The starting design is an antibody Fv modelled against a DUF6291 domain-containing protein.

Target sequence: MPEIKEKHPSWFKLKIERRQLIKQLPPETAVNVLLACWEYLETCEIPDTLQLLEKIAFSAFFPDMEEAWQRYEQRVNAKRNKSVDIDR

Starting design: VH: EVQLVQSGAEVKKPGASVKVSCKASGYTITDSYMHWVRQAPGQGLEWIGGINPRRGTTYYRRKFQGRVTMTADTSTSTVYMELSSLRSEDTAVYYCARQKKYDRRKKRLFDYWGQGTLVTVSS VL: DVQVTQSPSSLSASVGDRVTITCRSSQSLSLGKGMNLLSWYLHKPGKAPQLLIYDASNRASGVPDRFSGSGSGTDFTLTISSLQPEDFATYYCLQYFASPNTFGQGTKVEIK

Predicted structure:
């Protein structure tokens, strides 16, 4: 029986079309955005400290991070459904 | 039941400081963020800033930067906001307001509020 | 900073009327995936503000069905389908898309 030791996704896709977005950002801003993405991956919390430019850039990555969270949740829910009635 | 109970009303002179407390019960304060919002007489709501009690990280609106300090004491489940160099325009009702941390991508801002603390700045 | 502007600034209405308040943002509040980071509050004198709607369209727990939120991107609407005597208050929208969080100027709803 698989254990649910993983508390969150460990990775998300960094698609090549995001290259131009990163190139347009100041370097410190680009780092802050990527750190915010990994914070979201760890916590599933929408960042509350990002200023506008950072948040716009974060929002471009948001679908990719949601895909990672959805894959993780599907794995967890599939294991739960095998041991629990899912008619809810 | 979540409750946020604030300290009582204060009367201060210009140039003084005020420290308002917000005691939380019914949840663990490190699982949420706490924000402060004020309303001056005849004015709308104004966001002041917030604190992440787990990390102690604070975020202040620019106009308050340098005059406001927010702290958390997890042992007493209490968050504080201190506003210094008070002016008459700082007369307002000050509220603490909870932002629940996400649970599977839910975001609720601001789901619980303190009862408010009137701070009056007068000569 | 992201600015949000409410319209109207005040209104008078009778019990039973349908009331519509708008909130317009200087910047899209859409994070994607149908998420719009805007909430609505009711505020009565002498009381704490009360959350009505979060994420633009989700009714908070305990809020009557007559309150609904809609809109996306930059344009948002709070609707009260049948105004009740307890609904006289000032209503605020709040954007929390980007720091700093900013409230609209407020809309005062007066009951005749």
């Amino acid at each position: 029986m698989p254990e649910i030791k993983e508390k969150h996704p460990s990775w998300f896709k960094l698609k090549i079309e995001r290259r131009q977005l990163i190139k347009q950002l100041p370097p410190e801003t680009a780092v802050n955005v990527l750190l915010a993405c990994w914070e979201y991956l760890e916590t599933c919390e929408i960042p509350d400290t990002l200023q506008l430019l950072e948040k716009i850039a974060f929002s471009a990555f948001f679908p990719d991070m949601e895909e990672a969270w959805q894959r993780y949740e599907q794995r967890v829910n599939a294991k739960r459904n095998k041991s629990v009635d899912i008619d809810r | 039941e979540v409750q946020l109970v604030q300290s009582g009303a204060e009367v201060k002179k210009p140039g003084a400081s005020v420290k308002v407390s917000c005691k939380a019960s019914g949840y663990t304060i490190t699982d949420s963020y706490m924000h402060w919002v004020r309303q001056a007489p005849g004015q709308g709501l104004e966001w002041i800033g917030g604190i992440n009690p787990r990390r102690g990280t604070t975020y202040y609106r620019r106009k308050f930067q340098g005059r406001v300090t927010m702290t958390a004491d997890t042992s007493t489940s209490t968050v504080y906001m201190e506003l210094s160099s008070l002016r008459s325009e700082d007369t307002a009702v000050y509220y603490c307001a909870r932002q629940k941390k996400y649970d599977r991508r839910k975001k609720r801002l601001f789901d619980y509020w303190g009862q408010g603390t009137l701070v009056t700045v007068s000569s | 900073d992201v600015q949000v502007t409410q319209s109207p600034s005040s209104l008078s209405a009778s019990v039973g009327d349908r009331v519509t308040i708008t909130c317009r943002s200087s910047q899209s509040l859409s994070l994607g995936k149908g998420m719009n980071l805007l909430s609505w509050y009711l505020h009565k004198p002498g009381k704490a503000p009360q959350l009505l709607i979060y994420d633009a369209s989700n009714r908070a727990s305990g809020v009557p069905d007559r309150f609904s939120g809609s809109g996306s991107g930059t344009d948002f609407t709070l609707t009260i389908s049948s105004l009740q005597p307890e609904d006289f208050a000032t209503y605020y929208c709040l954007q929390y898309f980007a720091s700093p969080n900013t409230f609209g100027q407020g809309t005062k709803v007066e009951i005749k």

All structures and binding changes here are computed predictions, and none is an experimental observation. Binder residues carry H: for the heavy chain or L: for the light chain, while target residues have no prefix. Numbering runs sequentially along each chain and follows no antibody scheme.

The Fv straddles the target loop from C44 to Q51 and the helical surface beside it. The heavy chain takes the acidic side: H:Y33 hydrogen-bonds to E45, H:Y102 lies along C44 to I46, and H:R105 forms salt bridges with E66 and E73. The light chain covers more hydrophobic ground, with L:L31 and L:M35 against I46 and F62, and L:V2, L:Q27, L:F97 and L:A98 around L52.

## Mutant 1

The edits are L to H at position L:31, L to D at position L:37 and Y to F at position L:96. The calculation strongly disfavors them relative to the starting design.

L:L31 in CDR-L1 normally nestles among I46, F58, S59 and F62, whereas the other residues only graze the target. The mutant has no reliable pose, so its contacts are unknown. A polar histidine plausibly suits that hydrophobic patch poorly, though the edits cannot be separated.

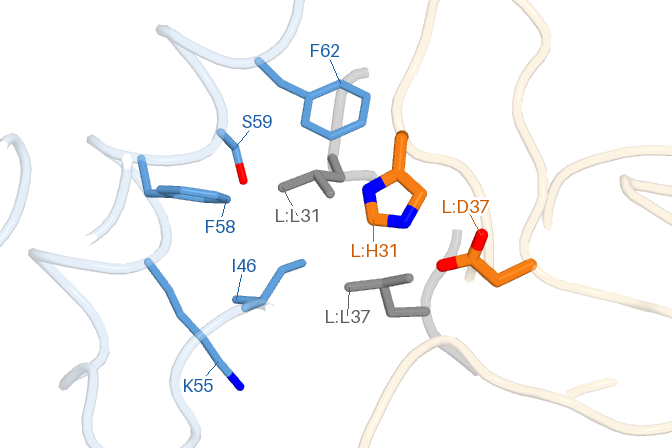
L to H at position L:31 and L to D at position L:37 near I46, K55 and F62, with old side chains gray, new ones orange and target residues blue. These views use one predicted model apiece and draw its polar contacts as dashes; the text counts only contacts that most of the models share.

## Mutant 2

Y to F at position H:102 comes with F to D at position L:97, and the result is expected to be a much weaker binder.

H:Y102 hydrogen-bonds to the I46 backbone, and L:F97 in CDR-L3 rests on L52 and K55. No dependable complex emerges after the edits. Aspartate might seem a partner for K55, but it probably cannot replace a ring covering L52.

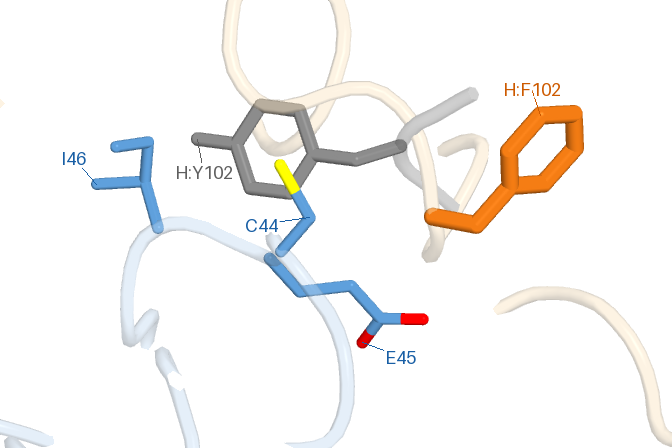
Y to F at position H:102, overlaid on the earlier pose beside C44, E45 and I46.

## Mutant 3

Y to F at position H:59, F to L at position L:97 and S to Y at position L:99 are together predicted to be very harmful.

H:Y59 and L:S99 both touch T49, and the L:S99 backbone pairs with that of L50. The new arrangement is uncertain. A bulky tyrosine could crowd this close backbone approach, while leucine could cover L52 and K55 less fully.

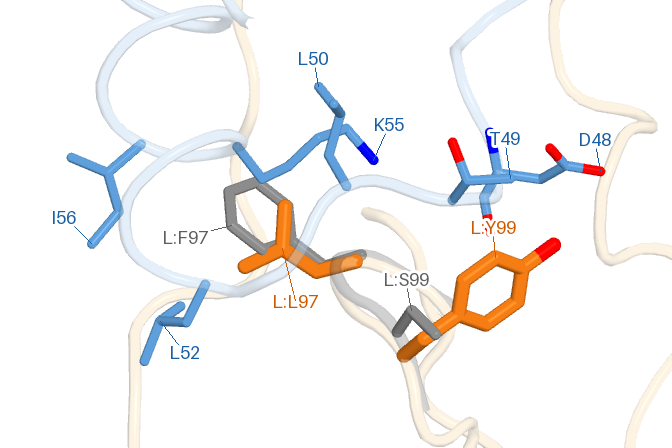
S to Y at position L:99 and F to L at position L:97, placed on the earlier pose near T49, L50, L52 and K55.

## Mutant 4

This mutant combines Y to M at position H:102, R to W at position H:105 and F to D at position L:97. It is heavily disfavored by the calculation.

The edits remove both the charge that pairs with E66 and E73 and the ring on L52. Either loss could matter, but without a trustworthy pose the cause stays open.

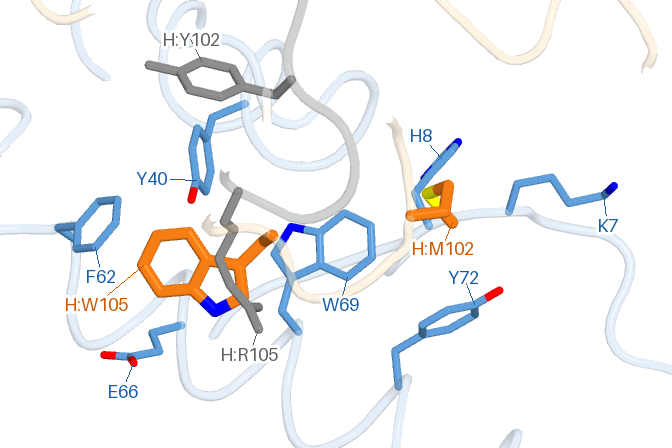
R to W at position H:105 and Y to M at position H:102, with Y40, F62, E66 and W69 among the target residues.

## Mutant 5

With K to H at position H:101 and F to W at position L:97, the design is expected to be a weaker binder.

H:K101 originally lies against E45, where a mostly neutral histidine would offer less attraction. Tryptophan keeps an aromatic ring but may be too large for the space by L52 and K55. Both ideas are tentative, since the mutant cannot be placed confidently.

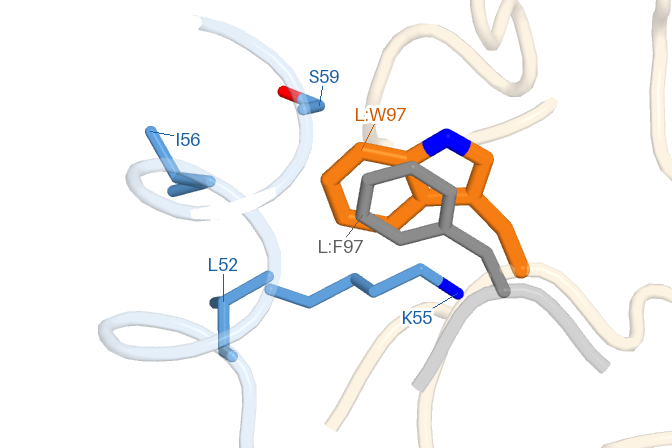
F to W at position L:97 beside L52, K55, I56 and S59.

## Mutant 6

The edits, all in CDR-H3, are Y to F at position H:102, R to G at position H:104 and R to Y at position H:105. They are predicted to be very harmful.

H:R104 only brushes C44, W69 and E73, but replacing it along with H:R105 strips positive charge from the part of the loop facing E66 and E73. Glycine may also loosen the loop. No settled pose is available to check either explanation.

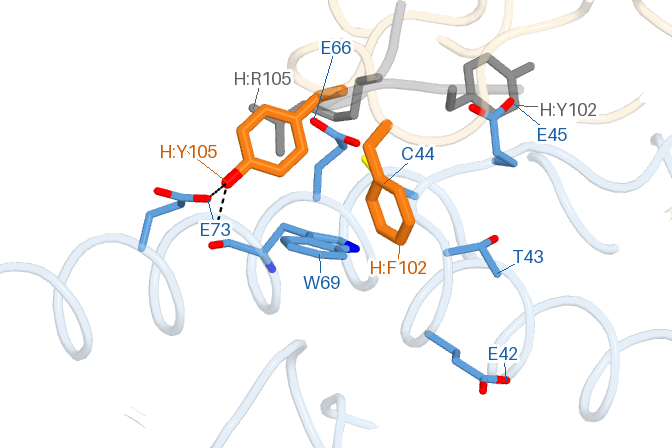
R to Y at position H:105 and Y to F at position H:102 near C44, E45, E66 and E73.

## Mutant 7

Y to R at position H:33, Y to W at position H:102 and R to L at position H:105 are predicted to be harmless as a set, with no clear gain.

H:L105 makes no lasting contact, but H:R104 takes over the bridge to E66. H:R33 pairs with E45 and D48 and hydrogen-bonds to the I46 backbone, while H:W102 still covers E45 and I46. New charge pairs seem to offset the lost ones. The starting design remains the best design so far.

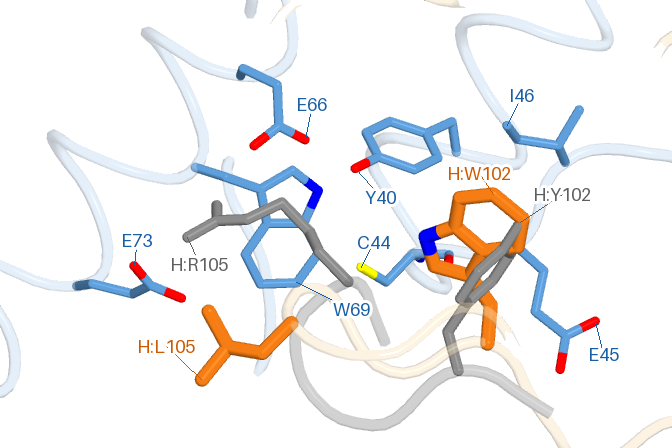
Y to W at position H:102 and R to L at position H:105 with E45, I46, E66 and E73.

## Mutant 8

Here the edits are R to G at position H:55, Y to R at position H:102 and L to V at position L:31. A far weaker binder is expected.

H:R55 has no persistent contact to lose, whereas H:Y102 and L:L31 both touch I46. The shorter valine may underfill the hydrophobic patch, but the pose is unresolved and the other edits may share the cost.

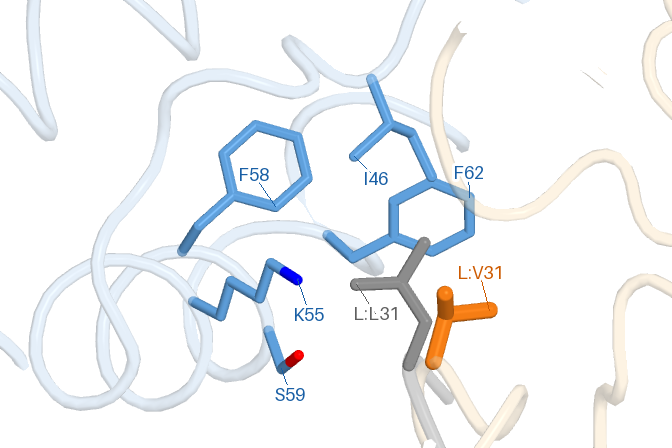
L to V at position L:31 among I46, K55, F58, S59 and F62.

## Mutant 9

The single edit G to F at position L:32 is neither favored nor disfavored by the calculation.

Glycine hardly reaches F62, while the new ring lies on F62 and P63. However, L:K33 loses its contacts with F62, P63 and E66, so one residue appears merely to replace another. Salt bridges from H:R55 to E42 and H:R104 to E66 also appear, without net benefit. The edit is not kept.

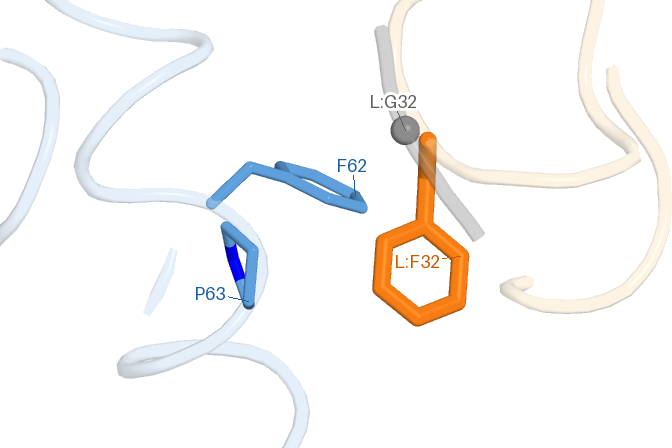
G to F at position L:32 next to F62 and P63.

## Mutant 10

R to I at position H:105, made alone, is predicted to be harmful.

Isoleucine cannot reproduce the salt bridges to E66 and E73, and no convincing pose results. Leucine is tolerated here in mutant 7, perhaps because the accompanying edits, including an added arginine, compensate.

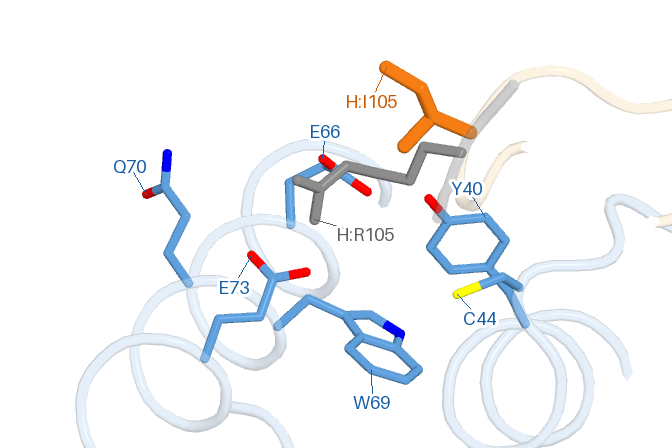
R to I at position H:105 near C44, E66, W69 and E73.

## Mutant 11

Y to M at position H:102 leaves predicted binding about the same.

Methionine gives up contact with C44 and E45 but still touches I46 and bonds to it backbone to backbone. H:Y33 and H:Y59 reach D48, and H:R104 replaces H:R105 at E66. The tyrosine ring thus looks dispensable, which points toward the other edits in mutant 4. This edit is not carried forward.

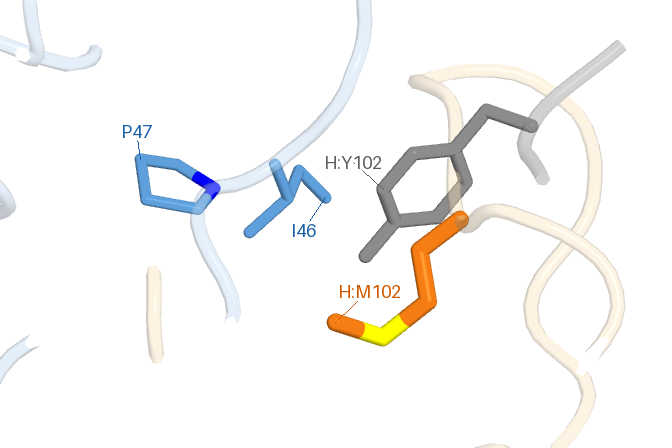
Y to M at position H:102 by I46 and P47, with the old binder overlaid on the new pose.

## Mutant 12

L to K at position L:31 is strongly disfavored by the calculation.

Leucine sits against I46, F58, S59 and F62, and replacing it is enough to leave no reliable pose. Burying a charge there is probably costly. Together with the histidine and valine mutants, this suggests that the patch needs both hydrophobicity and the reach of leucine.

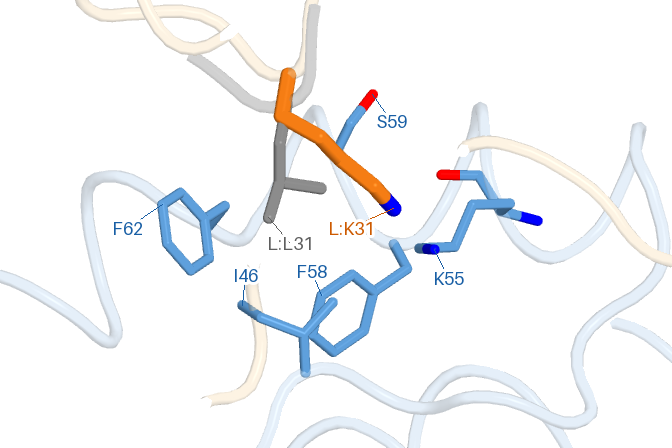
L to K at position L:31, set on the earlier pose among I46, F58, S59 and F62.

## Mutant 13

Q to R at position H:99 is predicted to be helpful.

Glutamine at this CDR-H3 position scarcely meets D48. The longer, positive arginine lies against it and forms a salt bridge, the likely source of the gain. H:Y33 also settles onto P47, D48 and T49, although H:Y102 leaves E45 and H:R105 leaves E66. This becomes the best design so far.

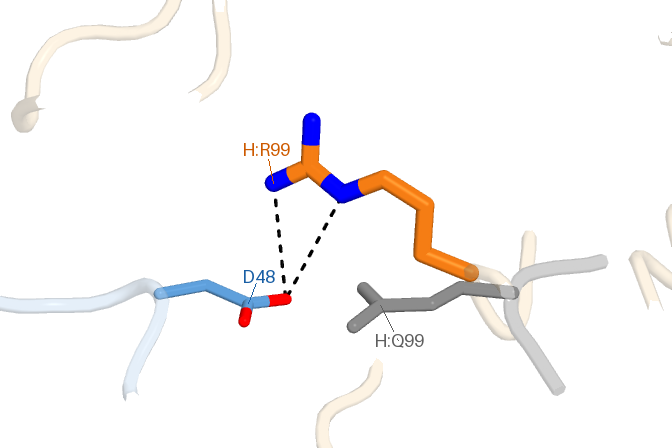
Q to R at position H:99 beside D48.

## Mutant 14

L to E at position L:37 and S to V at position L:99 are added to mutant 13, and the calculation favors the pair.

L:L37 only skims I46 and K55, whereas glutamate forms a salt bridge with K55. L:V99 loses serine's hydrogen bond to the D48 backbone but keeps the backbone pairing with L50 and extends its packing from T49 to L50 and Q51. Either edit could supply the gain, and both join the best design so far.

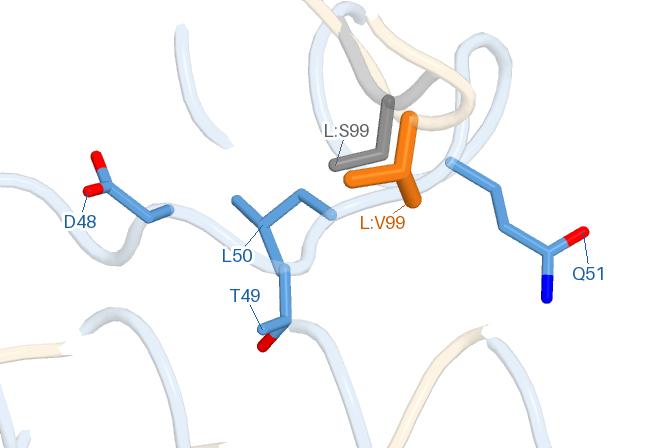
S to V at position L:99 along D48, T49, L50 and Q51.

## Mutant 15

K to R at position H:106 is predicted to be harmless but no improvement on mutant 14.

Neither side chain holds a stable contact with the target, and the charge is unchanged, which fits the flat result. Lysine stays.

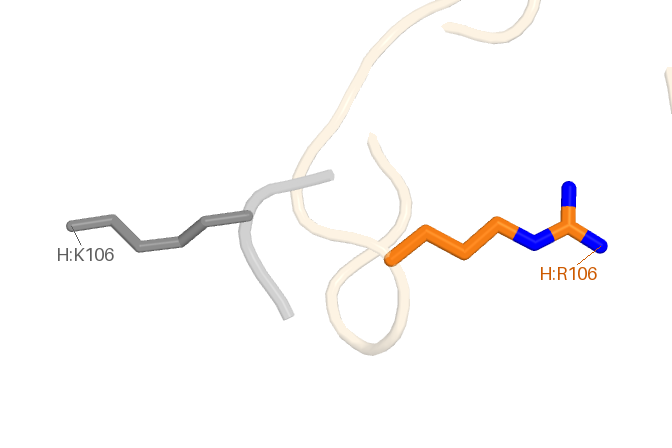
K to R at position H:106, with the old binder overlaid on the new pose and no target residue close enough to draw.

## Mutant 16

The edits are L to V at position L:31, G to Y at position L:32 and F to P at position L:97. This is expected to be a much weaker binder than mutant 14.

The packing around F62 and around L52 is put at risk at once. Proline also lacks a backbone NH and may distort the loop where L:F97 hydrogen-bonds to K55. These remain inferences, as the mutant has no well-defined pose.

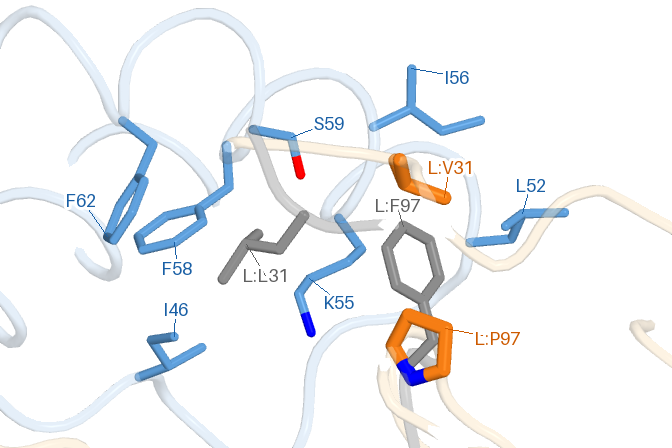
L to V at position L:31 and F to P at position L:97, superimposed on the earlier pose near I46, L52, K55 and F62.

## Mutant 17

H to Y at position H:35, D to N at position H:103 and K to R at position H:106 give a design expected to be a stronger binder than mutant 14.

H:D103 has only a marginal contact with C44, while asparagine rests on it and hydrogen-bonds to its backbone. That edit also removes a negative charge near an acidic surface. H:R106 now bridges to E45, which it does not do in mutant 15, so its role seems to depend on the accompanying edits.

H:Y35 loses histidine's hydrogen bond to D48. Elsewhere H:K101 gains contacts with I46 and the P47 backbone, while H:Y33 leaves P47, H:R54 leaves E39 and H:Y102 leaves I46. No single edit can be credited, and all are kept.

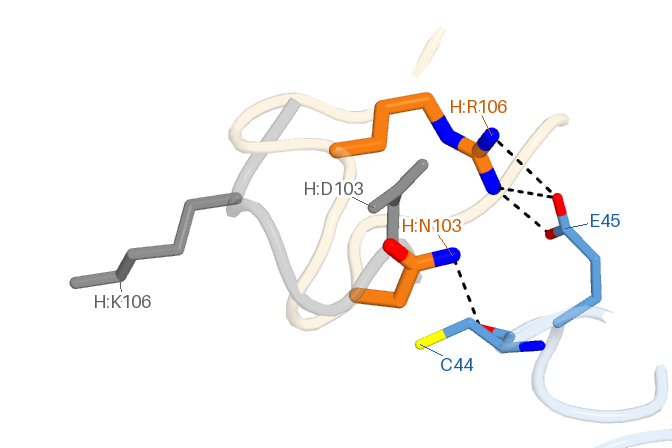
D to N at position H:103 and K to R at position H:106 beside C44 and E45.

## The final design

Mutant 17 is the best overall and is expected to be a far stronger binder than the start, with a confidently modelled interface. It carries H:Y35, H:R99, H:N103, H:R106, L:E37 and L:V99.

Final sequence: VH: EVQLVQSGAEVKKPGASVKVSCKASGYTITDSYMYWVRQAPGQGLEWIGGINPRRGTTYYRRKFQGRVTMTADTSTSTVYMELSSLRSEDTAVYYCARRKKYNRRRKRLFDYWGQGTLVTVSS VL: DVQVTQSPSSLSASVGDRVTITCRSSQSLSLGKGMNELSWYLHKPGKAPQLLIYDASNRASGVPDRFSGSGSGTDFTLTISSLQPEDFATYYCLQYFAVPNTFGQGTKVEIK

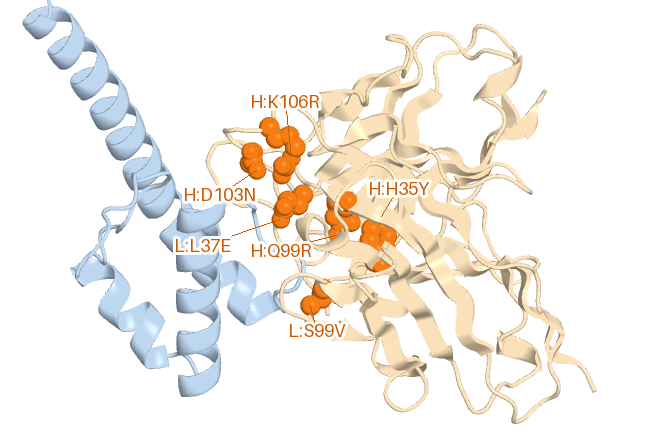
The whole final complex, with the target pale blue, the binder pale orange and side chains that differ from the start as orange spheres.

## What this target wants

The predictions favor a positively charged CDR-H3 facing the target's acidic residues. In the final model H:R99 and H:K101 pair with D48, H:R106 with E45, and H:R104 with E66 and E73. H:R105 lies on C44 and W69, and a neutral amide at H:103 bonds to the C44 backbone. H:102 is more permissive, accepting methionine alone and tryptophan in combination.

On the light chain, they favor leucine at L:31 for the I46, F58 and F62 patch, and phenylalanine at L:97 over L52 and K55. An acid at L:37 facing K55 is favored together with a compact valine at L:99 that preserves the backbone bond to L50.

The predictions argue most directly against lysine at L:31 and against removing the charge at H:105 without compensation. Every mutant that replaces L:F97 is also disfavored, though always alongside other edits. Added bulk that only takes over a neighbor's contacts, as at L:32, brings no predicted gain.